The target is the YopX protein domain-containing protein from Eubacteriales.

Target sequence: MSVSGNIPSRKGFYVGDICYVLGDELYHNVWGKWYGYKDGIFKDPKTHLHFAVAGTAYGDGCYLGNDGSEFPVDAGVIGLVPLELVGKYDGLEYGKVVEVPGIAYFKSEGGKFEVELPNGEDLLIDTEG

Starting binder, a minibinder of 74 residues: QNPNSERIKEIIEILNALIDFLIAFIDALRGNDGGPLTAETKKILKMISEIIMALMDIVEELEEEEEEREAENQ

Structure prediction before any mutation:
């Protein structure tokens, strides 16, 4: 299954498992109850911002980015979250953070994640190993 | 109900709808598989992205002004 889309933020982005950073409302009510914990790009109705999420090839684990970043995964997913939507400040350390406003591009297909960040970085996380 | 506050909220709704439209437009320009982009398409994407960011800045300013007005009226 393929997920792709453009996501704006005025503050920047977090890349990693969304279970570490989303608060209960976005995680359980928006992503969970409304969308069934599916892969996709979903809107927070309170802020009008979107976040992206998709499953890794092998669920939980620790995956590597092309830049050497480590991505521990505890909910079997990797996502792209505008920093405005981060509800758990201690969770940011579990992913990559870019504090540059702009539009990021997220793509996930077959456990391969491609993220174009507004600072010019292209992050690749191949969870197929 | 404060008629200026309601008018500002209506403006915010219109701006957010325009932002949604522009995001859908750049999604369509990029395509569904993320294939190679021409230099012209990249330039258009950058221009529209800058417009989206400017609109988001305007929305944030309106929301901050509305919050300050409501605090002063309390």

Everything below, structures and outcomes alike, was computed by a structure prediction model, and none of it has been tested in the lab.

The first step paired two substitutions, N16Y + E72A. When they were introduced into the starting design, predicted binding to the target held about steady, so the starting design remained the best so far. N16 is on the binder's first helix, where it lay against the target's H48 and made a backbone hydrogen bond to it. Y16 lost that bond but still packed against H48, and tyrosine's aromatic ring may have made up for the loss. E72, near the end of the second helix, had no steady target contact before or after.

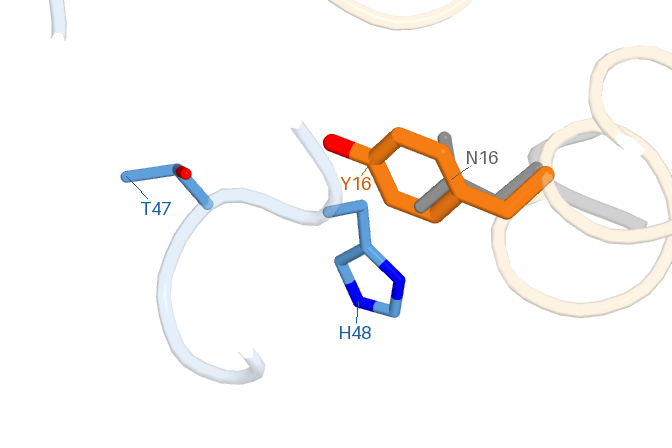
Close-up of N16Y beside the target's T47 and H48, with the old side chain in gray, the new one in orange and the target residues in blue. Here and below, any dashes link polar atoms that lie close in one sampled model; the discussion ignores those that don't recur across predictions.

The second step was D57P. Here the substitution lowered predicted binding, and the starting design was kept. D57 is on the second helix, where its negative charge formed a salt bridge with the target's R10. P57 still rested against R10, but without any charge to pair with it, and the binder's I26 lost its contact with the target's I103. A likely reason is that proline fits poorly inside a helix and may have disturbed the segment around it.

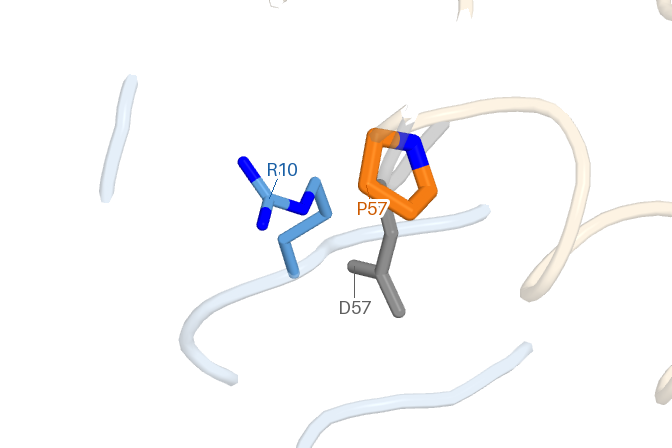
Close-up of D57P beside the target's R10.

Next came M53S. The predicted affinity of this variant, set against the best design so far, came out far behind, and the substitution was dropped. M53 sits on the second helix, and its long, greasy side chain covered the target's R10, P101 and G102. The model could not place S53 with any confidence. Serine is small and polar, so it probably could not fill the space that methionine had occupied or offer the same greasy surface.

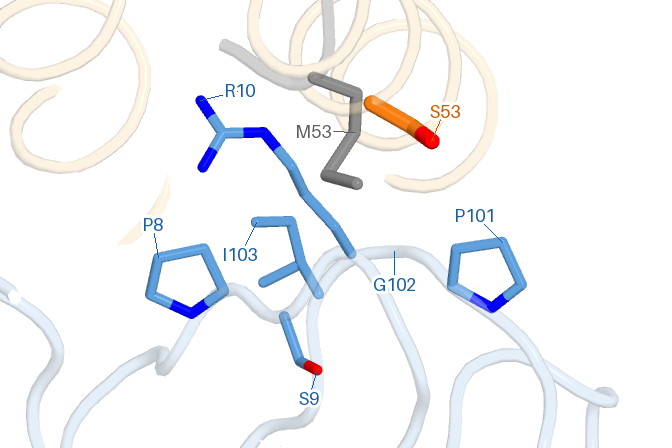
Close-up of M53S among the target's P8, S9, R10, P101, G102 and I103.

The fourth step joined R30A + E60M. When both were introduced into the best design so far, predicted binding declined sharply, and neither was carried forward. R30, on the first helix, had packed against the target's Y105 and formed a salt bridge with its E116; A30 reached nothing steadily. On the second helix, M60 stayed against the target's R10, just as E60 had. I26 also lost I103. The missing charge pair with E116 is a plausible cause, but the two substitutions were made together and the step cannot separate them.

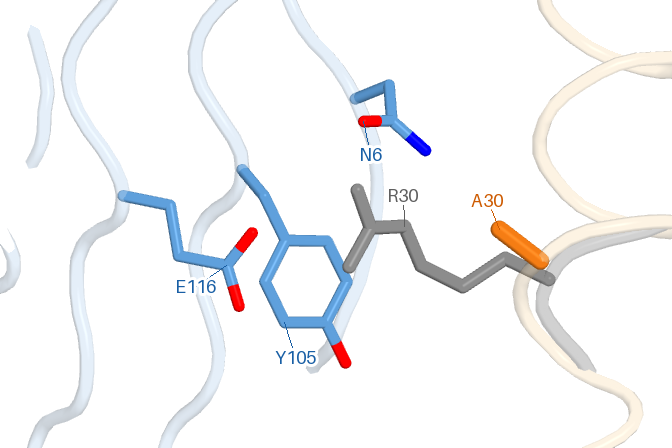
Close-up of R30A beside the target's N6, Y105 and E116.

Position 30 was changed again in R30I + G34S. Here the pair lowered predicted binding, though less drastically than the previous one, and the starting design still stood. I30 made only slight contact with the target's N6 and gave up both Y105 and E116, while I26 again lost I103. G34, in the loop after the first helix, touched nothing steadily as glycine or as serine. Isoleucine is bulky but uncharged, so it could not pair with E116, which may account for the drop.

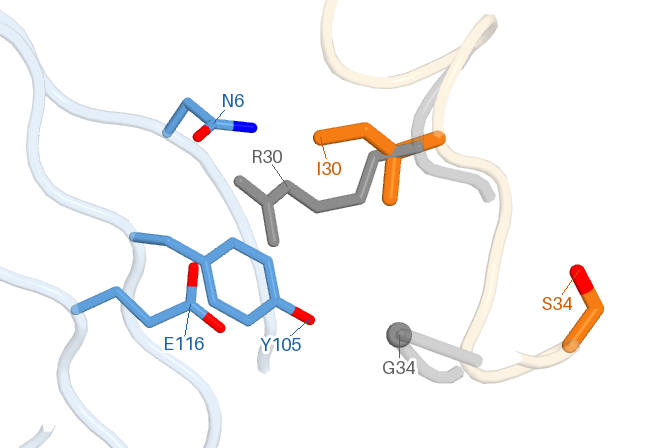
Close-up of R30I and G34S, with the target's N6, Y105 and E116.

The sixth step was I23F + D27E, both on the first helix. The predicted affinity of the variant, set against the best design so far, came out far behind, and both substitutions were left out. I23 had packed against the target's P8, and D27 had hydrogen-bonded to N6, to both its backbone and its side chain. Neither new residue could be placed with confidence. Both replacements are larger than the originals, so crowding is possible, but this step alone does not show which one did the harm.

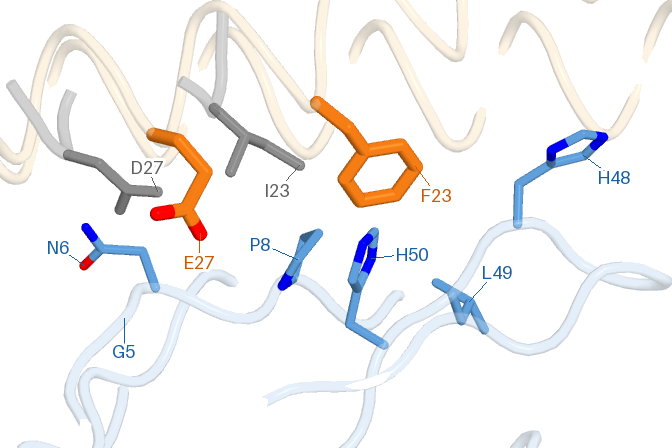
Close-up of I23F and D27E near the target's G5, N6, P8, H48, L49 and H50.

D33A + S49A followed. When the two were introduced into the best design so far, predicted binding stayed about level, and the design was not updated. D33, near the end of the first helix, had only grazed the target's K107, and A33 had no steady contact. S49, on the second helix, packed against the target's I103, and A49 did the same. Alanine is about as small as serine and less polar, which probably suits a greasy neighbor like isoleucine well enough.

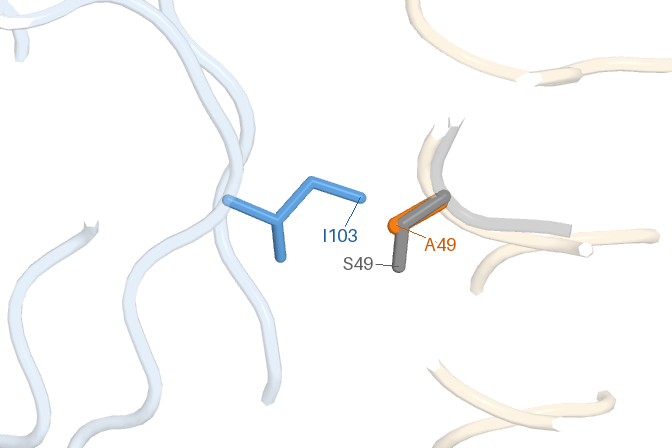
Close-up of S49A beside the target's I103.

The next step tested D27E by itself. Here the substitution lowered predicted binding, and D27 was retained. E27 kept the hydrogen bonds to N6 and even added packing against the target's G5 and N6, yet I26 lost I103. The charge is the same, so the extra length of glutamate may be what fits less well, though the contacts at position 27 do not themselves show a loss. Because I23F + D27E had fared worse still, I23F probably added harm of its own.

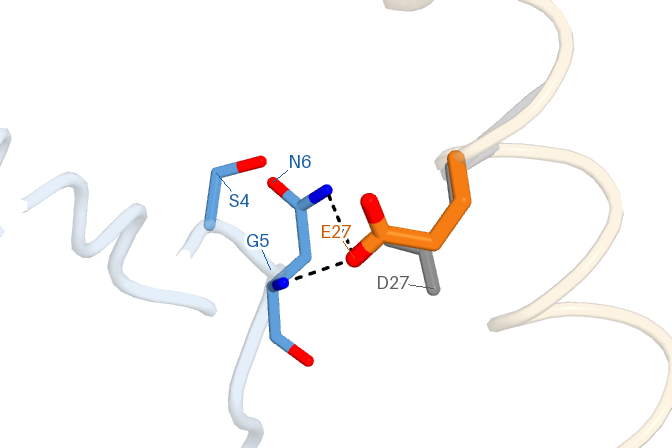
Close-up of D27E beside the target's S4, G5 and N6.

Position 57 came up again with D57F. The predicted affinity of this variant, set against the best design so far, came out ahead, and D57F became part of the best design. The salt bridge with the target's R10 was gone, but F57 packed against that same residue, and M56 gained a backbone hydrogen bond to it. There were costs nearby: M53 let go of R10 and P101, and M56 let go of S9. An aromatic ring can pack well against arginine's long, positively charged side chain, which may explain the gain.

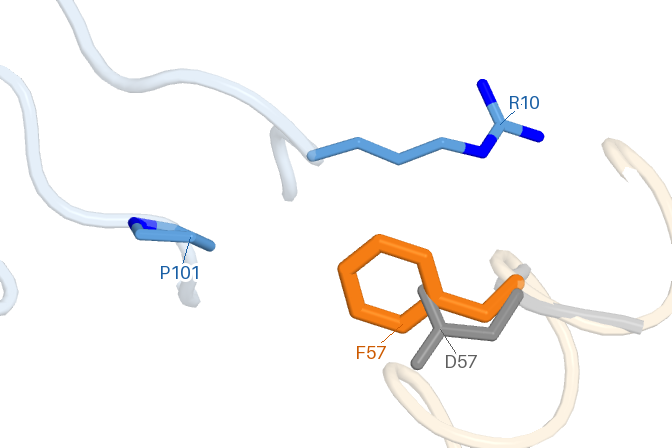
Close-up of D57F beside the target's R10 and P101.

From here every comparison was with the design carrying F57. The tenth step was M53E. When it was introduced, predicted binding declined steeply, and M53 stayed. In this background M53 packed against the target's G102 and I103, whereas E53 had no confident placement. Glutamate is similar in length to methionine but carries a negative charge, which is probably unwelcome beside a greasy residue such as I103.

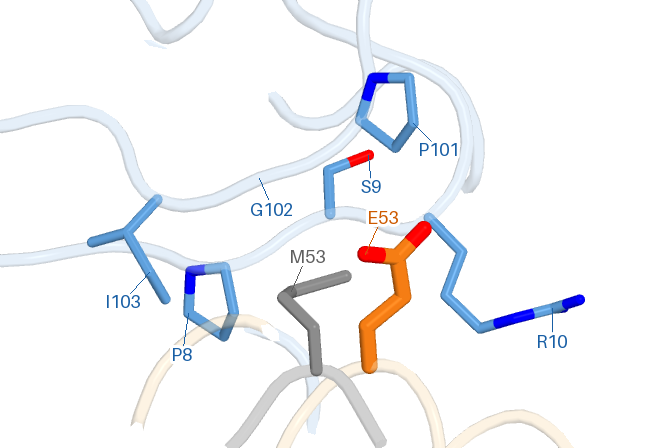
Close-up of M53E among the target's P8, S9, R10, P101, G102 and I103.

The following step combined N16Q + I52F. Here the pair lowered predicted binding by a wide margin, and the best design so far was unchanged. N16 had packed against the target's H48 from the first helix, and I52 against the target's I103 from the second. Neither Q16 nor F52 was placed confidently. Phenylalanine is bulkier than isoleucine and may not have fitted against I103, but with both positions changed at once the blame cannot be assigned.

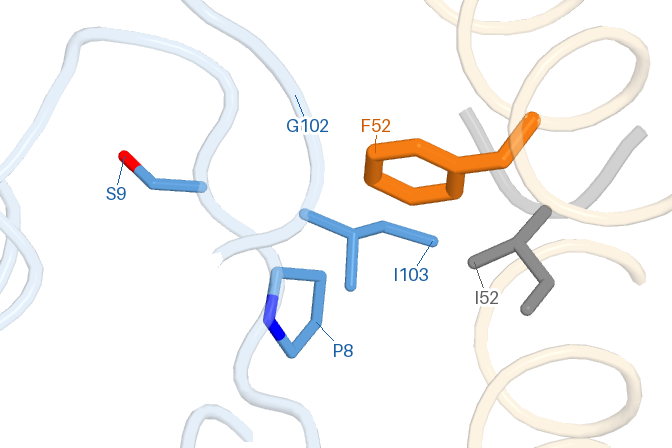
Close-up of I52F near the target's P8, S9, G102 and I103.

Step twelve was R30Q + N32D. The predicted affinity of the variant, set against the best design so far, came out far behind, and both original residues were kept. R30 still packed against the target's Y105 and paired with E116, while N32, on the same helix, made a backbone hydrogen bond to the target's S4. Both new residues lacked a confident placement. Glutamine is polar but has no charge to offer E116, a likely part of the problem, though N32D may have contributed.

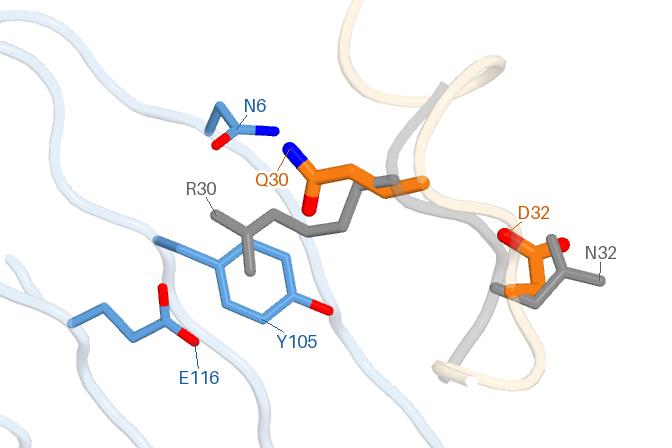
Close-up of R30Q and N32D, laid onto the earlier design's pose, with the target's N6, Y105 and E116.

D20G was tried next, alone. When it was introduced into the best design so far, predicted binding fell a long way, and D20 was kept. D20 is on the first helix, where its negative charge formed a salt bridge with the target's K43. G20 could not be placed confidently. Glycine has no side chain to pair with a lysine, and it also tends to loosen a helix; either could lie behind the result.

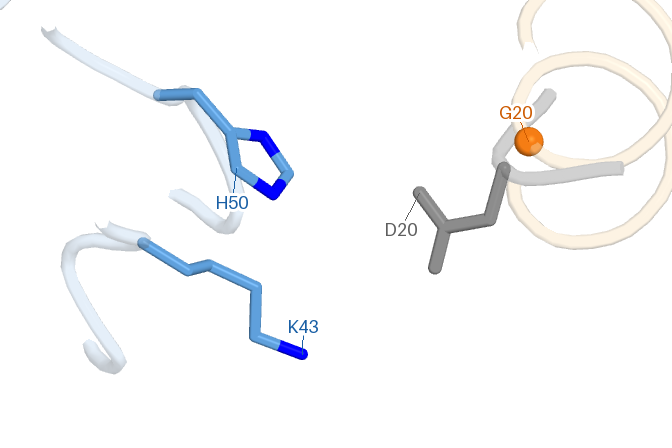
Close-up of D20G beside the target's K43 and H50.

The fourteenth step was D27E + E60K. Here the two substitutions together lowered predicted binding severely, and neither was adopted. D27 had been hydrogen-bonding to the target's N6, and E60 had been packing against its R10. The model placed neither replacement with confidence. Lysine puts a positive charge next to an arginine that is already positive, so repulsion is a fair guess, but D27E had been unfavorable by itself in the starting design, and the shares cannot be divided.

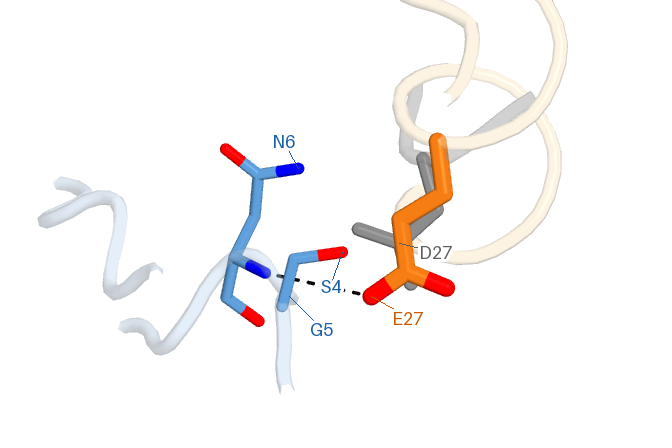
Close-up of D27E beside the target's S4, G5 and N6.

R30F then changed position 30 with nothing else altered. The predicted affinity of this variant, set against the best design so far, came out far behind, so R30 remained. F30 had no steady target contact, losing both Y105 and E116. Contacts shifted on the second helix too: E60 formed a salt bridge with the target's R10 and M53 regained P101, but F57 lost its packing on R10 and M56 its backbone hydrogen bond there. Phenylalanine has bulk but no charge for E116, the likeliest reason for the drop.

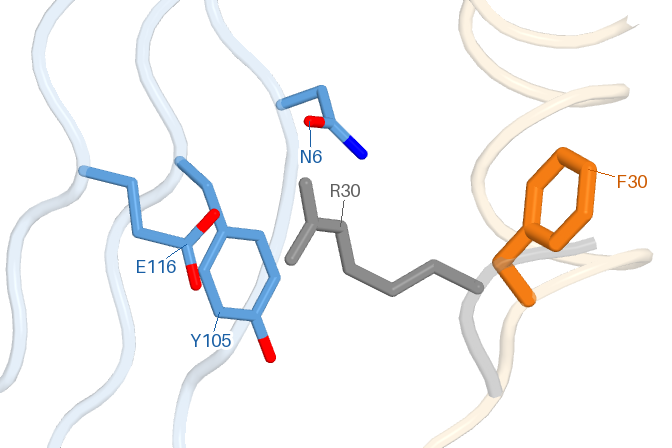
Close-up of R30F beside the target's N6, Y105 and E116.

M53E returned in the next step, joined by M56I. When the pair was introduced into the best design so far, predicted binding again declined heavily, and both methionines stayed. M53 had packed against the target's G102 and I103, and M56 against its P8 and R10, with a backbone hydrogen bond to R10. Neither new residue had a confident placement. M53E had already been very unfavorable alone in this same background, so the step says little about M56I.

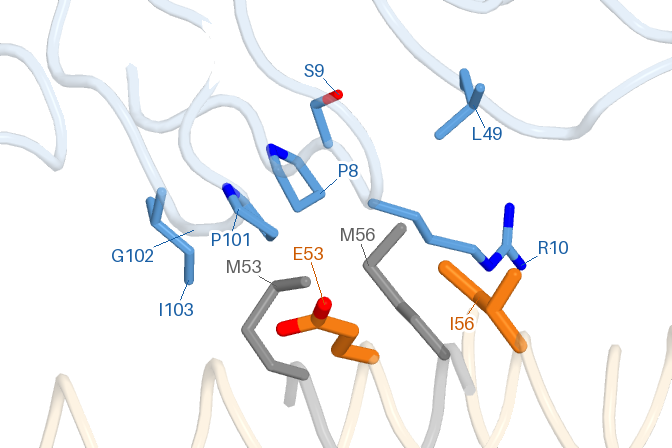
Close-up of M53E and M56I, laid onto the earlier design's pose, near the target's P8, S9, R10, L49, P101, G102 and I103.

The seventeenth step was D33A + I48H. Here the pair raised predicted binding, and both substitutions were taken into the best design. The contacts do not explain why. A33 lost the backbone hydrogen bond that D33 had made to the target's K107, and N32 lost its own to S4. The binder's position 48, on the second helix, had no steady target contact as isoleucine or as histidine. Any benefit may therefore come from within the binder, but that is only a guess.

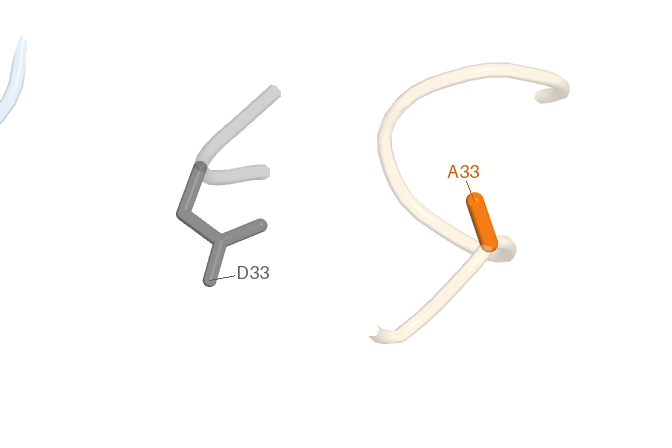
Close-up of D33A, with the old binder laid onto the new pose and no target residue near enough to be drawn.

That design, carrying D33A, I48H and D57F, finished as the best overall, with predicted binding far better than the starting design's.

Final sequence: QNPNSERIKEIIEILNALIDFLIAFIDALRGNAGGPLTAETKKILKMHSEIIMALMFIVEELEEEEEEREAENQ

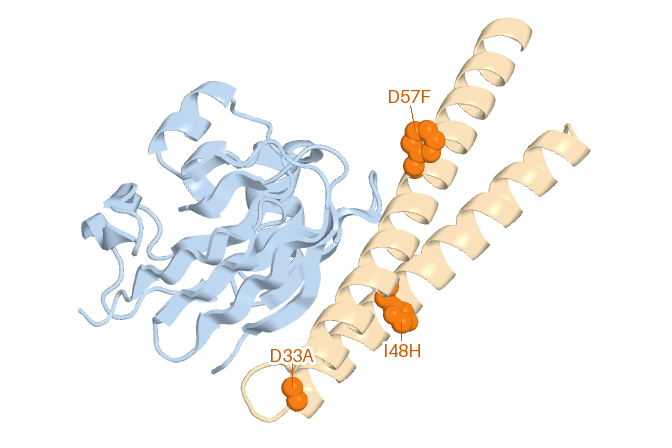
The whole final complex, with the target in pale blue, the binder in pale orange and the side chains that differ from the start as orange spheres.

For this target, the predictions favor a binder whose two helices do different jobs. The first supplies most of the polar and charged contacts. Position 30 wants arginine, to pair with the target's E116 and pack on Y105: alanine, isoleucine, glutamine and phenylalanine all fared worse, and phenylalanine did so alone. Position 27 favors aspartate for N6, since even glutamate cost something. Position 20 favors aspartate, near K43 and H48, although only glycine was tried against it. Position 16 seems more forgiving, as tyrosine held level alongside E72A.

The second helix supplies much of the greasy surface. Position 53 wants methionine against G102 and I103, and should not be given serine or glutamate. Position 49 can probably be serine or alanine. Position 57, near R10, favored phenylalanine over aspartate, and proline should be avoided there. In the final model F57 is no longer among the steady contacts, so its benefit may not rest on touching R10 directly.

Other positions call for more caution. I23, I52, M56 and E60 all touch the target, but were changed only alongside other residues, so keeping them is the safer choice rather than a proven need. I26, which packs on N6 and I103, was never changed, yet it lost I103 in several of the weaker variants, which suggests that this contact is worth protecting. D33A + I48H helped as a pair, and how much each contributed remains open.